Client: What is the starting design, and how does it sit on its target? It is a 94-residue minibinder against an acylphosphatase from Ditrysia, possibly just one domain of that protein.

The target sequence is: MNSLLIITTVTSCLRLSSFSAATTVPMALRSVDFEVFGRVQGVFFRKYTKDQAEKLALKGWCRNTSKGTVEGQMQGPSDKVETMMNWLKTTGSPSSQIDKANFKNDKEISEYTFSNFDIRRDN

The starting binder is: QNIEKMSPEEAYKFIKKRKEDFKKFIEVQKKEVKKHGYEEVKEILKTSRNMRKRIEKLVKFFEKNGLKGLEKIHKELEKIEKEANKYFLKVENQ

The predicted pose of the binder on its target:
Amino acid sequence: MNSLLIITTVTSCLRLSSFSAATTVPMALRSVDFEVFGRVQGVFFRKYTKDQAEKLALKGWCRNTSKGTVEGQMQGPSDKVETMMNWLKTTGSPSSQIDKANFKNDKEISEYTFSNFDIRRDN
Amino acid sequence: QNIEKMSPEEAYKFIKKRKEDFKKFIEVQKKEVKKHGYEEVKEILKTSRNMRKRIEKLVKFFEKNGLKGLEKIHKELEKIEKEANKYFLKVENQ
């Protein structure tokens, strides 16, 4: 009777230890391109985007466009990319007014292609 | 916004709200420049001009549709933008 209970407990612990399969899963990185529309220039949107990306340890870049949007790329763990996507849709800088955010080229990547998050020269 | 269906009272209130939002935008950007530096001044000036232009279009739309008493709004918008430009250009040149 006690041996069967011990075996069941060990099996549950092994399944929890086997649940460390999350530790054997390759770190999935995600790359997403974005473009944010609205009142997003002249409101420090790029500065706040950089600060938020750095807080989330995302890599990439953003810049102003000639059509009045802010565009860029971001790379990192999927949960952090999702957090940033929500921030770009709903929050932005204090004075911004976001009409919409478009996301493109949303894909898994095997390694970072940027070393930091930078503000680029306007395009 | 369904501006074509606004009563005169609604239209005047809407214009005044847009003017106050413009003034608030300027005041917030003054604080942001002190905090983050002047790198965005050129874009602040462009956004300020665009905000004024959009309000001017609203005012002209209502004037064309018979709303009276909006003459002073044009002067007020010009003053707001002129004072903002003077401030931000001065900060940028320091």
């Amino acid at each position: 009777m006690n041996s069967l209970l011990i075996i069941t407990t060990v099996t549950s612990c092994l399944r929890l230890s086997s649940f460390s399969a999350a530790t054997t899963v390759p770190m999935a990185l995600r790359s997403v391109d974005f473009e944010v529309f609205g009142r997003v220039q002249g409101v420090f949107f790029r500065k706040y985007t950089k600060d938020q990306a750095e807080k989330l340890a995302l890599k990439g870049w953003c810049r102003n466009t000639s059509k009045g949007t802010v565009e860029g790329q971001m790379q990192g763990p999927s949960d952090k990319v999702e957090t940033m996507m929500n921030w770009l849709k709903t929050t932005g800088s204090p004075s911004s007014q976001i009409d919409k955010a478009n996301f493109k080229n949303d894909k898994e990547i095997s390694e970072y292609t940027f070393s930091n998050f930078d503000i680029r020269r306007d395009n | 916004q369904n501006i074509e269906k606004m009563s005169p009272e609604e239209a005047y209130k809407f214009i005044k709200k847009r003017k106050e939002d413009f003034k608030k935008f300027i005041e917030v950007q003054k604080k942001e420049v002190k905090k983050h530096g002047y790198e965005e001044v050129k874009e602040i000036l462009k956004t300020s001009r665009n905000m004024r232009k959009r309000i001017e279009k609203l005012v002209k739309f209502f004037e064309k549709n018979g709303l009276k008493g909006l003459e002073k709004i044009h002067k007020e918008l010009e003053k707001i933008e002129k004072e903002a430009n003077k401030y931000f250009l001065k900060v940028e040149n320091q």

Consultant: Every structure and binding verdict here is computed, and none is measured. The binder lays two helices against the target's loop from Arg39 to Phe44 and the helix that follows it.

On the binder's first helix, Phe25 rests against target Arg39, and Gln29 hydrogen-bonds to target Ser95. Binder Glu32, Val33 and His36 gather around target Phe44. Glu32 and His36 also touch and hydrogen-bond to target Tyr48, and His36 meets target Lys47.

On the second helix, binder Glu40 lies against target Phe44, hydrogen-bonds to the loop backbone and forms a salt bridge with target Arg46. Binder Glu43, Ile44 and Thr47 line the same loop, with Glu43 close to target Asp122.

Client: Taking the binder edits in turn, what does glutamine 29 to asparagine do?

Consultant: That mutant ranks far worse than the starting design. Asn29 keeps the hydrogen bond to target Ser95, and binder Val28 now touches that serine too. However, binder Glu40 loses its bond to the backbone of target Gly42, and binder Glu43 leaves target Gln41. Asparagine is a carbon shorter, so reaching Ser95 may pull the binder out of register with the loop.

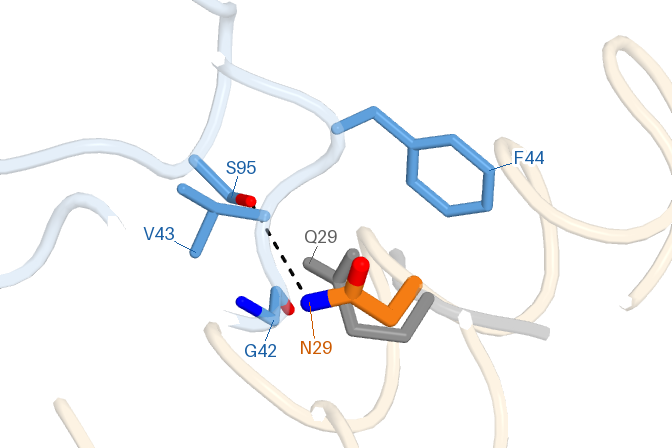
Glutamine 29 to asparagine, with the old side chain in gray, the new one in orange, and target Gly42, Val43, Phe44 and Ser95 in blue. In every panel, a dashed line is a polar contact in that particular model; the text follows the consensus of the predictions, so the two can differ.

Client: And glutamate 32 to histidine?

Consultant: It is far inferior by the score. Glu32 lies against target Phe44 and Tyr48 and hydrogen-bonds to the tyrosine, whereas the His32 mutant has no reliable predicted placement. A stiff, mostly neutral ring probably cannot stand in for a flexible chain tipped with a carboxylate.

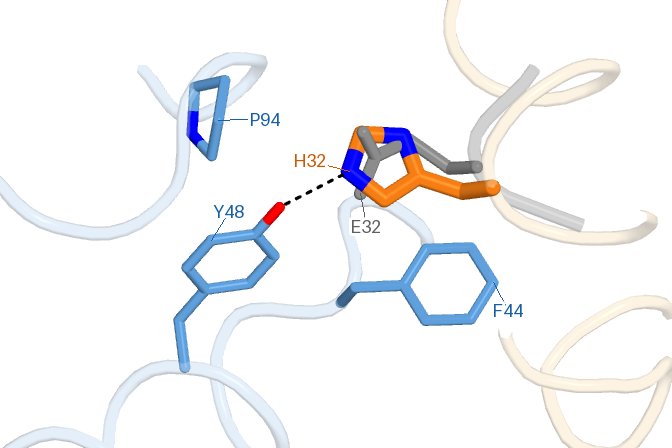
Glutamate 32 to histidine, beside target Phe44, Tyr48 and Pro94.

Client: What about glutamate 32 to alanine?

Consultant: This is expected to be a much weaker binder, and the prediction cannot settle on how it docks. Alanine suits a helix, but its methyl group cannot hydrogen-bond to target Tyr48 and offers little surface to Phe44. That suggests histidine's bulk is not the whole problem, and that glutamate itself contributes.

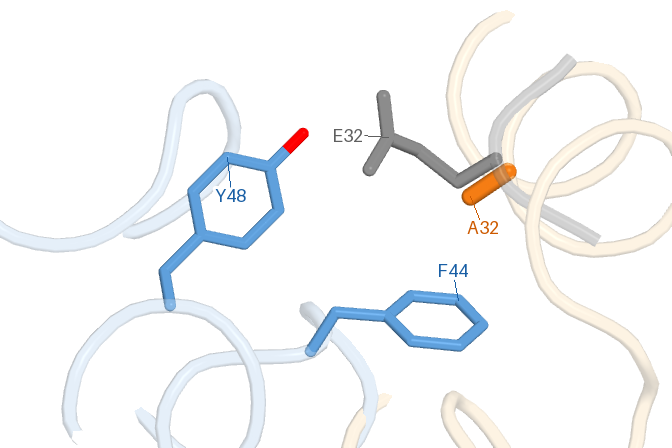
Glutamate 32 to alanine, overlaid on the earlier design's pose near target Phe44 and Tyr48.

Client: How does valine 41 to isoleucine fare?

Consultant: It ranks better than the start and becomes the best design so far, so Ile41 is carried forward. This position on the binder's second helix has no consistent contact with the target before or after the edit, so the contacts do not explain the gain. The extra carbon might improve packing within the binder, but that is a guess.

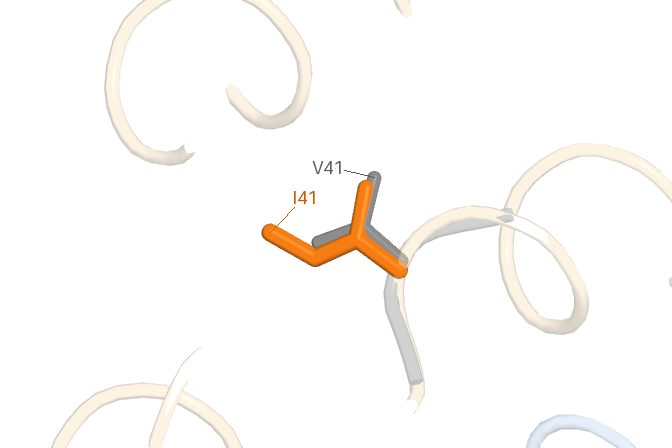
Valine 41 to isoleucine, with no target residue near enough to be drawn.

Client: With Ile41 in place, what happens with glutamate 32 to histidine?

Consultant: The mutant ranks far worse than the best design so far. Again, giving up the contacts of Glu32 with target Phe44 and Tyr48 leaves the docking uncertain. Whatever Ile41 adds does not appear to compensate.

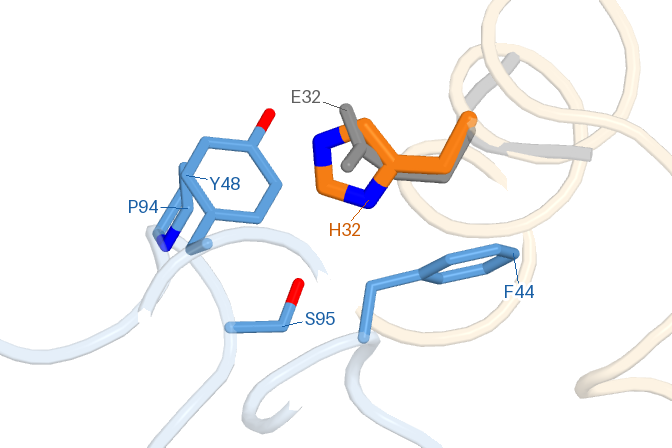
Glutamate 32 to histidine, shown with target Phe44, Tyr48, Pro94 and Ser95.

Client: And histidine 36 to phenylalanine?

Consultant: A much weaker binder is expected. His36, on the first helix, sits against target Phe44 and Lys47 and hydrogen-bonds to Tyr48, while the mutant has no trustworthy bound arrangement. Phenylalanine keeps a flat ring but is larger and lacks nitrogens for hydrogen bonding, so this spot probably needs polarity as well as shape.

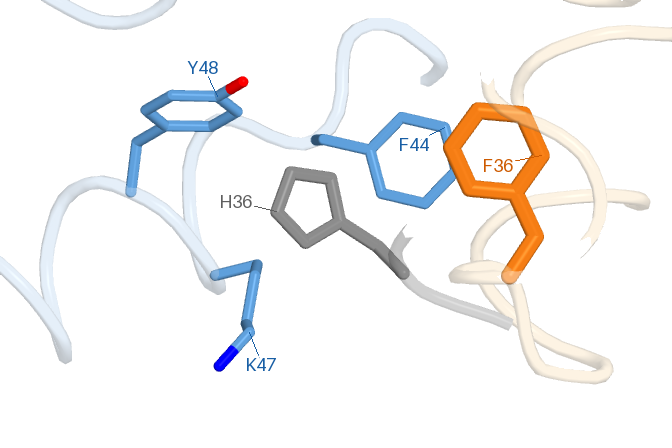
Histidine 36 to phenylalanine, superimposed on the earlier design's pose with target Phe44, Lys47 and Tyr48.

Client: What comes of glutamate 43 to asparagine?

Consultant: It is superior by the score, and Asn43 joins Ile41 in the best design so far. Binder Glu43 leans on target Gln41 but holds its negative charge near the equally negative target Asp122. Neutral Asn43 only grazes target Gln41, Gly42, Arg46 and Asn64, and binder Phe25 picks up a contact with target Val43. Relief of charge repulsion is the likely benefit, apparently outweighing the lost packing.

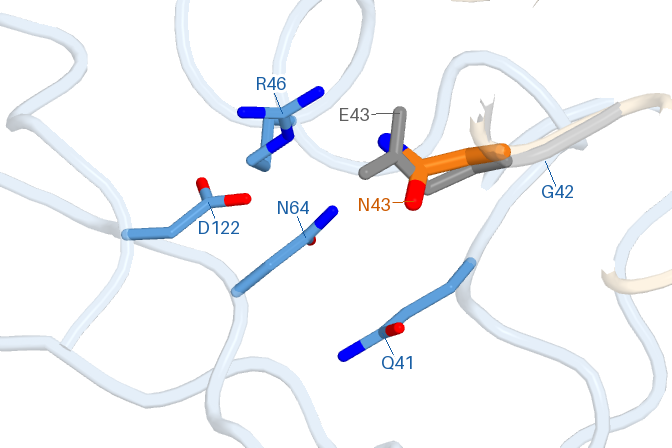
Glutamate 43 to asparagine, among target Gln41, Gly42, Arg46, Asn64 and Asp122.

Client: How about phenylalanine 25 to methionine?

Consultant: That ranks far worse. The binder's Phe25 ring rests on target Arg39 and Val43, and with Met25 the model finds no dependable way to seat the binder. Methionine is also hydrophobic, but it is narrow and flexible, which suggests that a broad, rigid ring matters here.

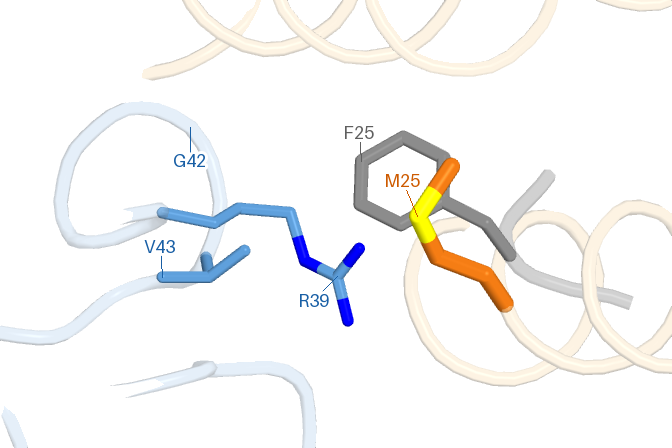
Phenylalanine 25 to methionine, next to target Arg39, Gly42 and Val43.

Client: And glutamate 40 to leucine?

Consultant: By the score it is far inferior. In the best design so far, binder Glu40 hydrogen-bonds to the backbone of target Gly42, Val43 and Phe44, nestles against the loop and pairs with target Arg46. The leucine mutant cannot be placed with confidence. Backbone NH groups in a loop can cradle a negative charge, and a hydrocarbon would leave them and the arginine without that partner.

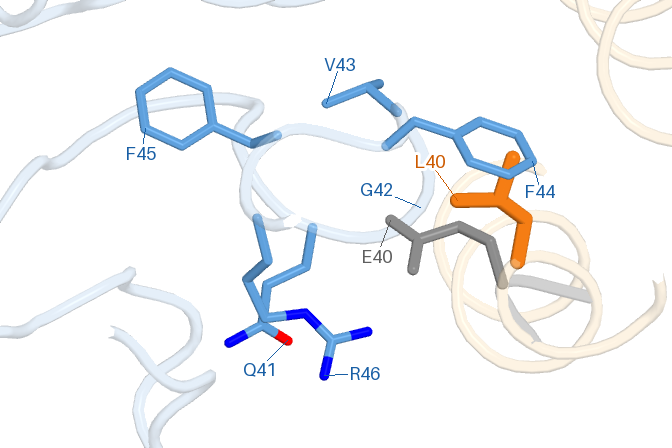
Glutamate 40 to leucine, overlaid on the earlier design's pose along target residues Gln41 to Arg46.

Client: What does glutamine 29 to methionine give?

Consultant: It is expected to be a far weaker binder. Met29 trades the hydrogen bond to target Ser95 for contact with target Phe44. Binder Phe25 also loses target Val43, while binder Glu40 loses its packing against target Gly42 and its bond to the Val43 backbone. Asparagine keeps the amide and methionine roughly keeps the length, yet both disturb Glu40, so the position seems to need both features together.

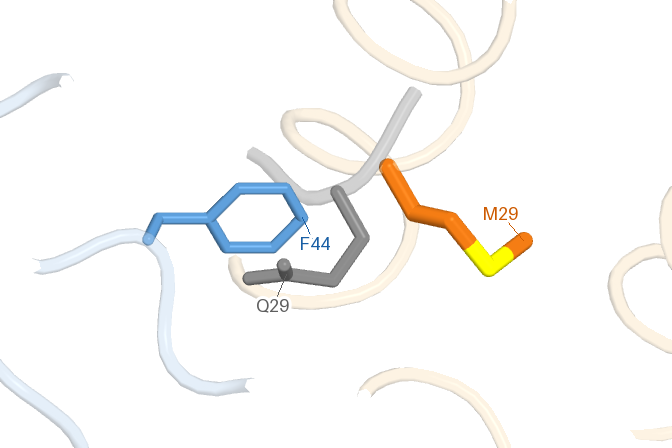
Glutamine 29 to methionine near target Phe44, with the old binder laid onto the new pose.

Client: What about lysine 35 to tyrosine?

Consultant: The mutant ranks far worse. Lys35, on the binder's first helix, only brushes target Tyr48, yet with Tyr35 the binding mode becomes uncertain. So light a contact does not explain so large a drop. The ring might crowd the area where binder Glu32 and His36 meet Tyr48.

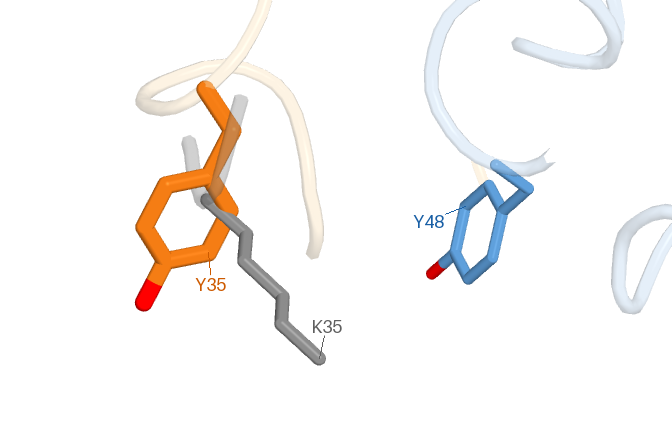
Lysine 35 to tyrosine, superimposed on the earlier design's pose beside target Tyr48.

Client: And methionine 51 to leucine?

Consultant: This one is far inferior by the score. In the best design so far, Met51 on the second helix lies against target Arg39, whereas the Leu51 mutant yields no convincing complex. Leucine is shorter and branched, so it may be unable to follow the long arginine side chain as methionine does.

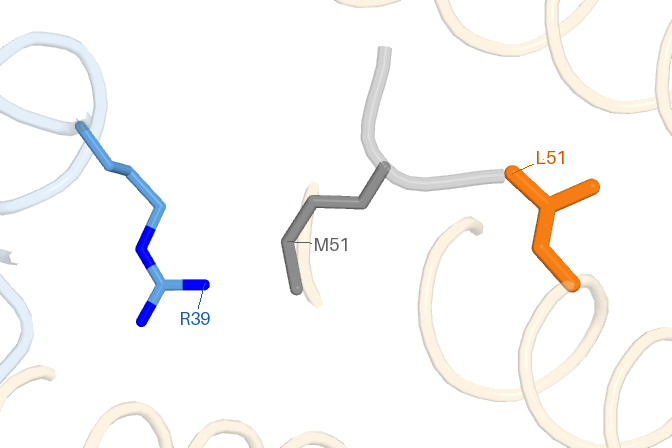
Methionine 51 to leucine, overlaid on the earlier design's pose next to target Arg39.

Client: How does phenylalanine 25 to tyrosine do?

Consultant: It is expected to be a stronger binder, and Tyr25 is carried forward with Ile41 and Asn43. Phe25 touches target Arg39 and Val43. Tyr25 keeps Val43, exchanges Arg39 for Gly42 and hydrogen-bonds to that glycine's backbone. It retains the ring that methionine lacks, and its hydroxyl presumably supplies the added hold on the loop.

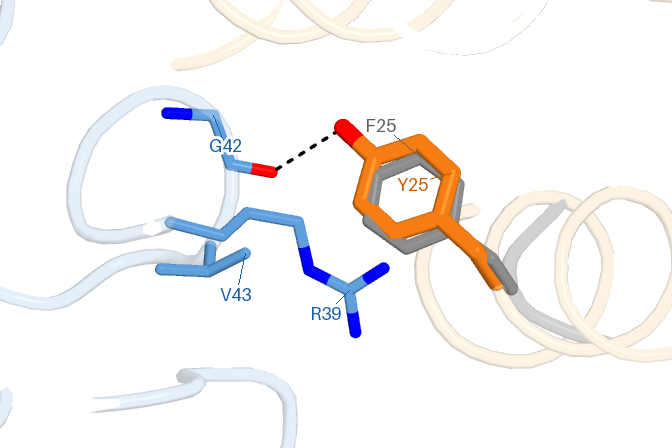
Phenylalanine 25 to tyrosine, with target Arg39, Gly42 and Val43.

Client: What happens with isoleucine 44 to proline?

Consultant: It ranks far worse than the best design so far. Binder Ile44 covers target Gly42 and Phe44, and the proline mutant has no credible docked position. Proline offers less hydrophobic reach and lacks the backbone NH that a helix uses, so it may both remove packing and bend the helix carrying Glu40.

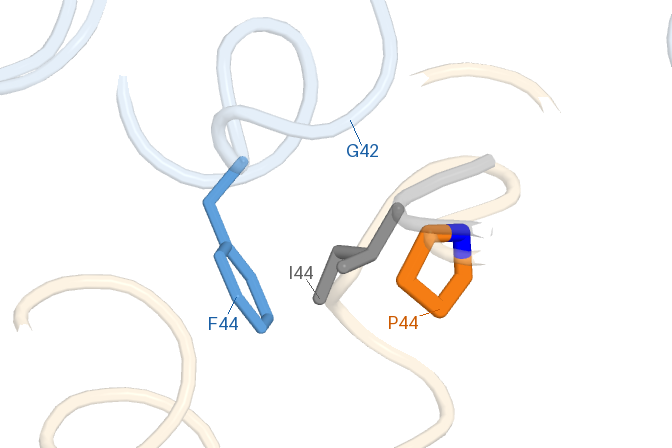
Isoleucine 44 to proline, superimposed on the earlier design's pose by target Gly42 and Phe44.

Client: And glutamate 40 to arginine?

Consultant: The expectation is a much weaker binder, with no well-defined placement. The edit puts a long, positive side chain where glutamate engages the target's loop backbone and Arg46. It would probably repel that arginine, and it cannot accept the backbone's hydrogen bonds.

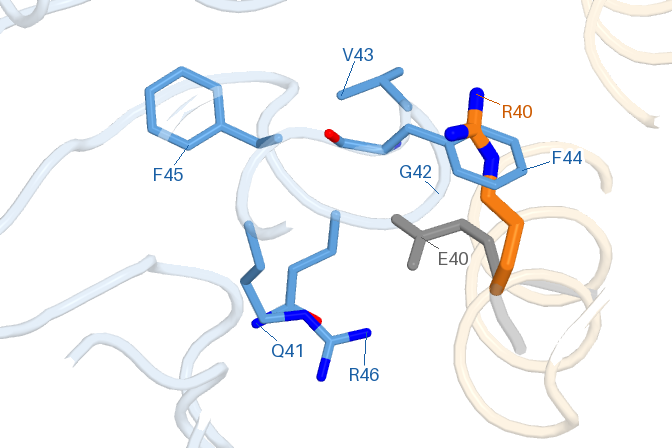
Glutamate 40 to arginine, overlaid on the earlier design's pose beside target Gly42, Val43, Phe44 and Arg46.

Client: What about glutamate 40 to tyrosine?

Consultant: That is far inferior by the score, and its docking is also unresolved. Tyrosine can hydrogen-bond, but its bulky, neutral side chain is unlikely to fit the loop or replace the salt bridge to target Arg46. Together, leucine, arginine and tyrosine point to a need for a compact, negatively charged group.

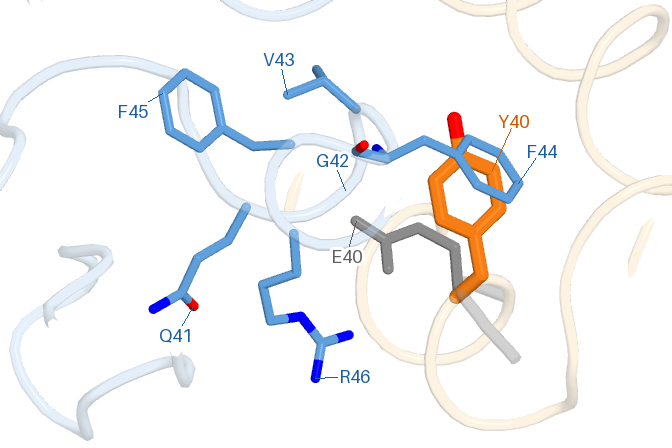
Glutamate 40 to tyrosine, set on the earlier design's pose against target residues Gln41 to Arg46.

Client: And glutamate 32 to aspartate?

Consultant: It ranks far worse, and the prediction gives it no firm seat on the target. Aspartate keeps the charge but is a carbon shorter and less favorable in a helix. Alongside histidine and alanine, this suggests that the carboxylate needs glutamate's reach to bond with target Tyr48 while the chain lies against Phe44.

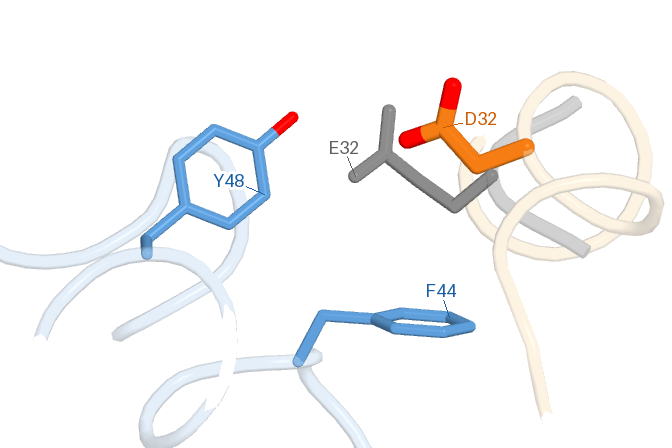
Glutamate 32 to aspartate, overlaid on the earlier design's pose with target Phe44 and Tyr48.

Client: Which design is best overall?

Consultant: The one combining valine 41 to isoleucine, glutamate 43 to asparagine and phenylalanine 25 to tyrosine. It ranks far better than the start, and its interface is predicted with confidence.

Its sequence is: QNIEKMSPEEAYKFIKKRKEDFKKYIEVQKKEVKKHGYEEIKNILKTSRNMRKRIEKLVKFFEKNGLKGLEKIHKELEKIEKEANKYFLKVENQ

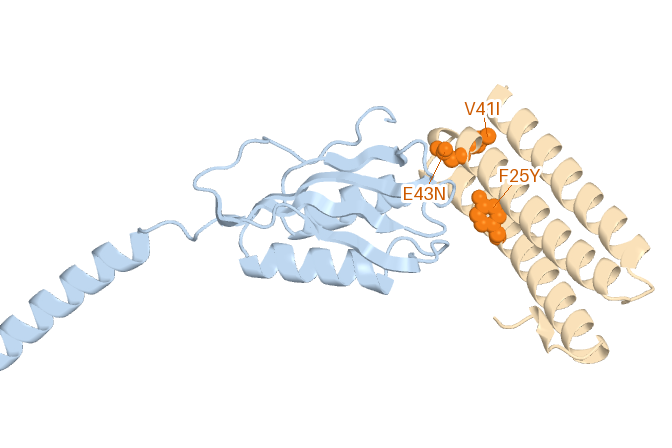
The whole final complex, with the target in pale blue, the binder in pale orange and the side chains that differ from the start as orange spheres.

Client: So what does this target want from a binder?

Consultant: The predictions favor a close grip on the target's Gly42 to Phe44 loop. Binder Glu40 supplies a carboxylate for that backbone and for target Arg46, while binder Tyr25 adds a ring and a hydrogen bond at target Gly42. Hydrophobic Val33 and Ile44 on the binder cover target Phe44.

Around that core, they favor polar side chains of the right reach on the binder: Glu32 and His36 for target Tyr48, and Gln29 for target Ser95. Binder Thr47 and the flexible Met51 flank target Arg39. Neutral Asn43 is preferred near target Asp122, and Ile41 helps for reasons the contacts do not reveal.

The predictions disfavor an acid at binder position 43, losing the acid at 40 or the ring at 25, proline at 44 and tyrosine at 35. They also warn against seemingly mild swaps that shorten the side chain at 29, 32 or 51, or remove the hydrogen-bonding group at 29 or 36.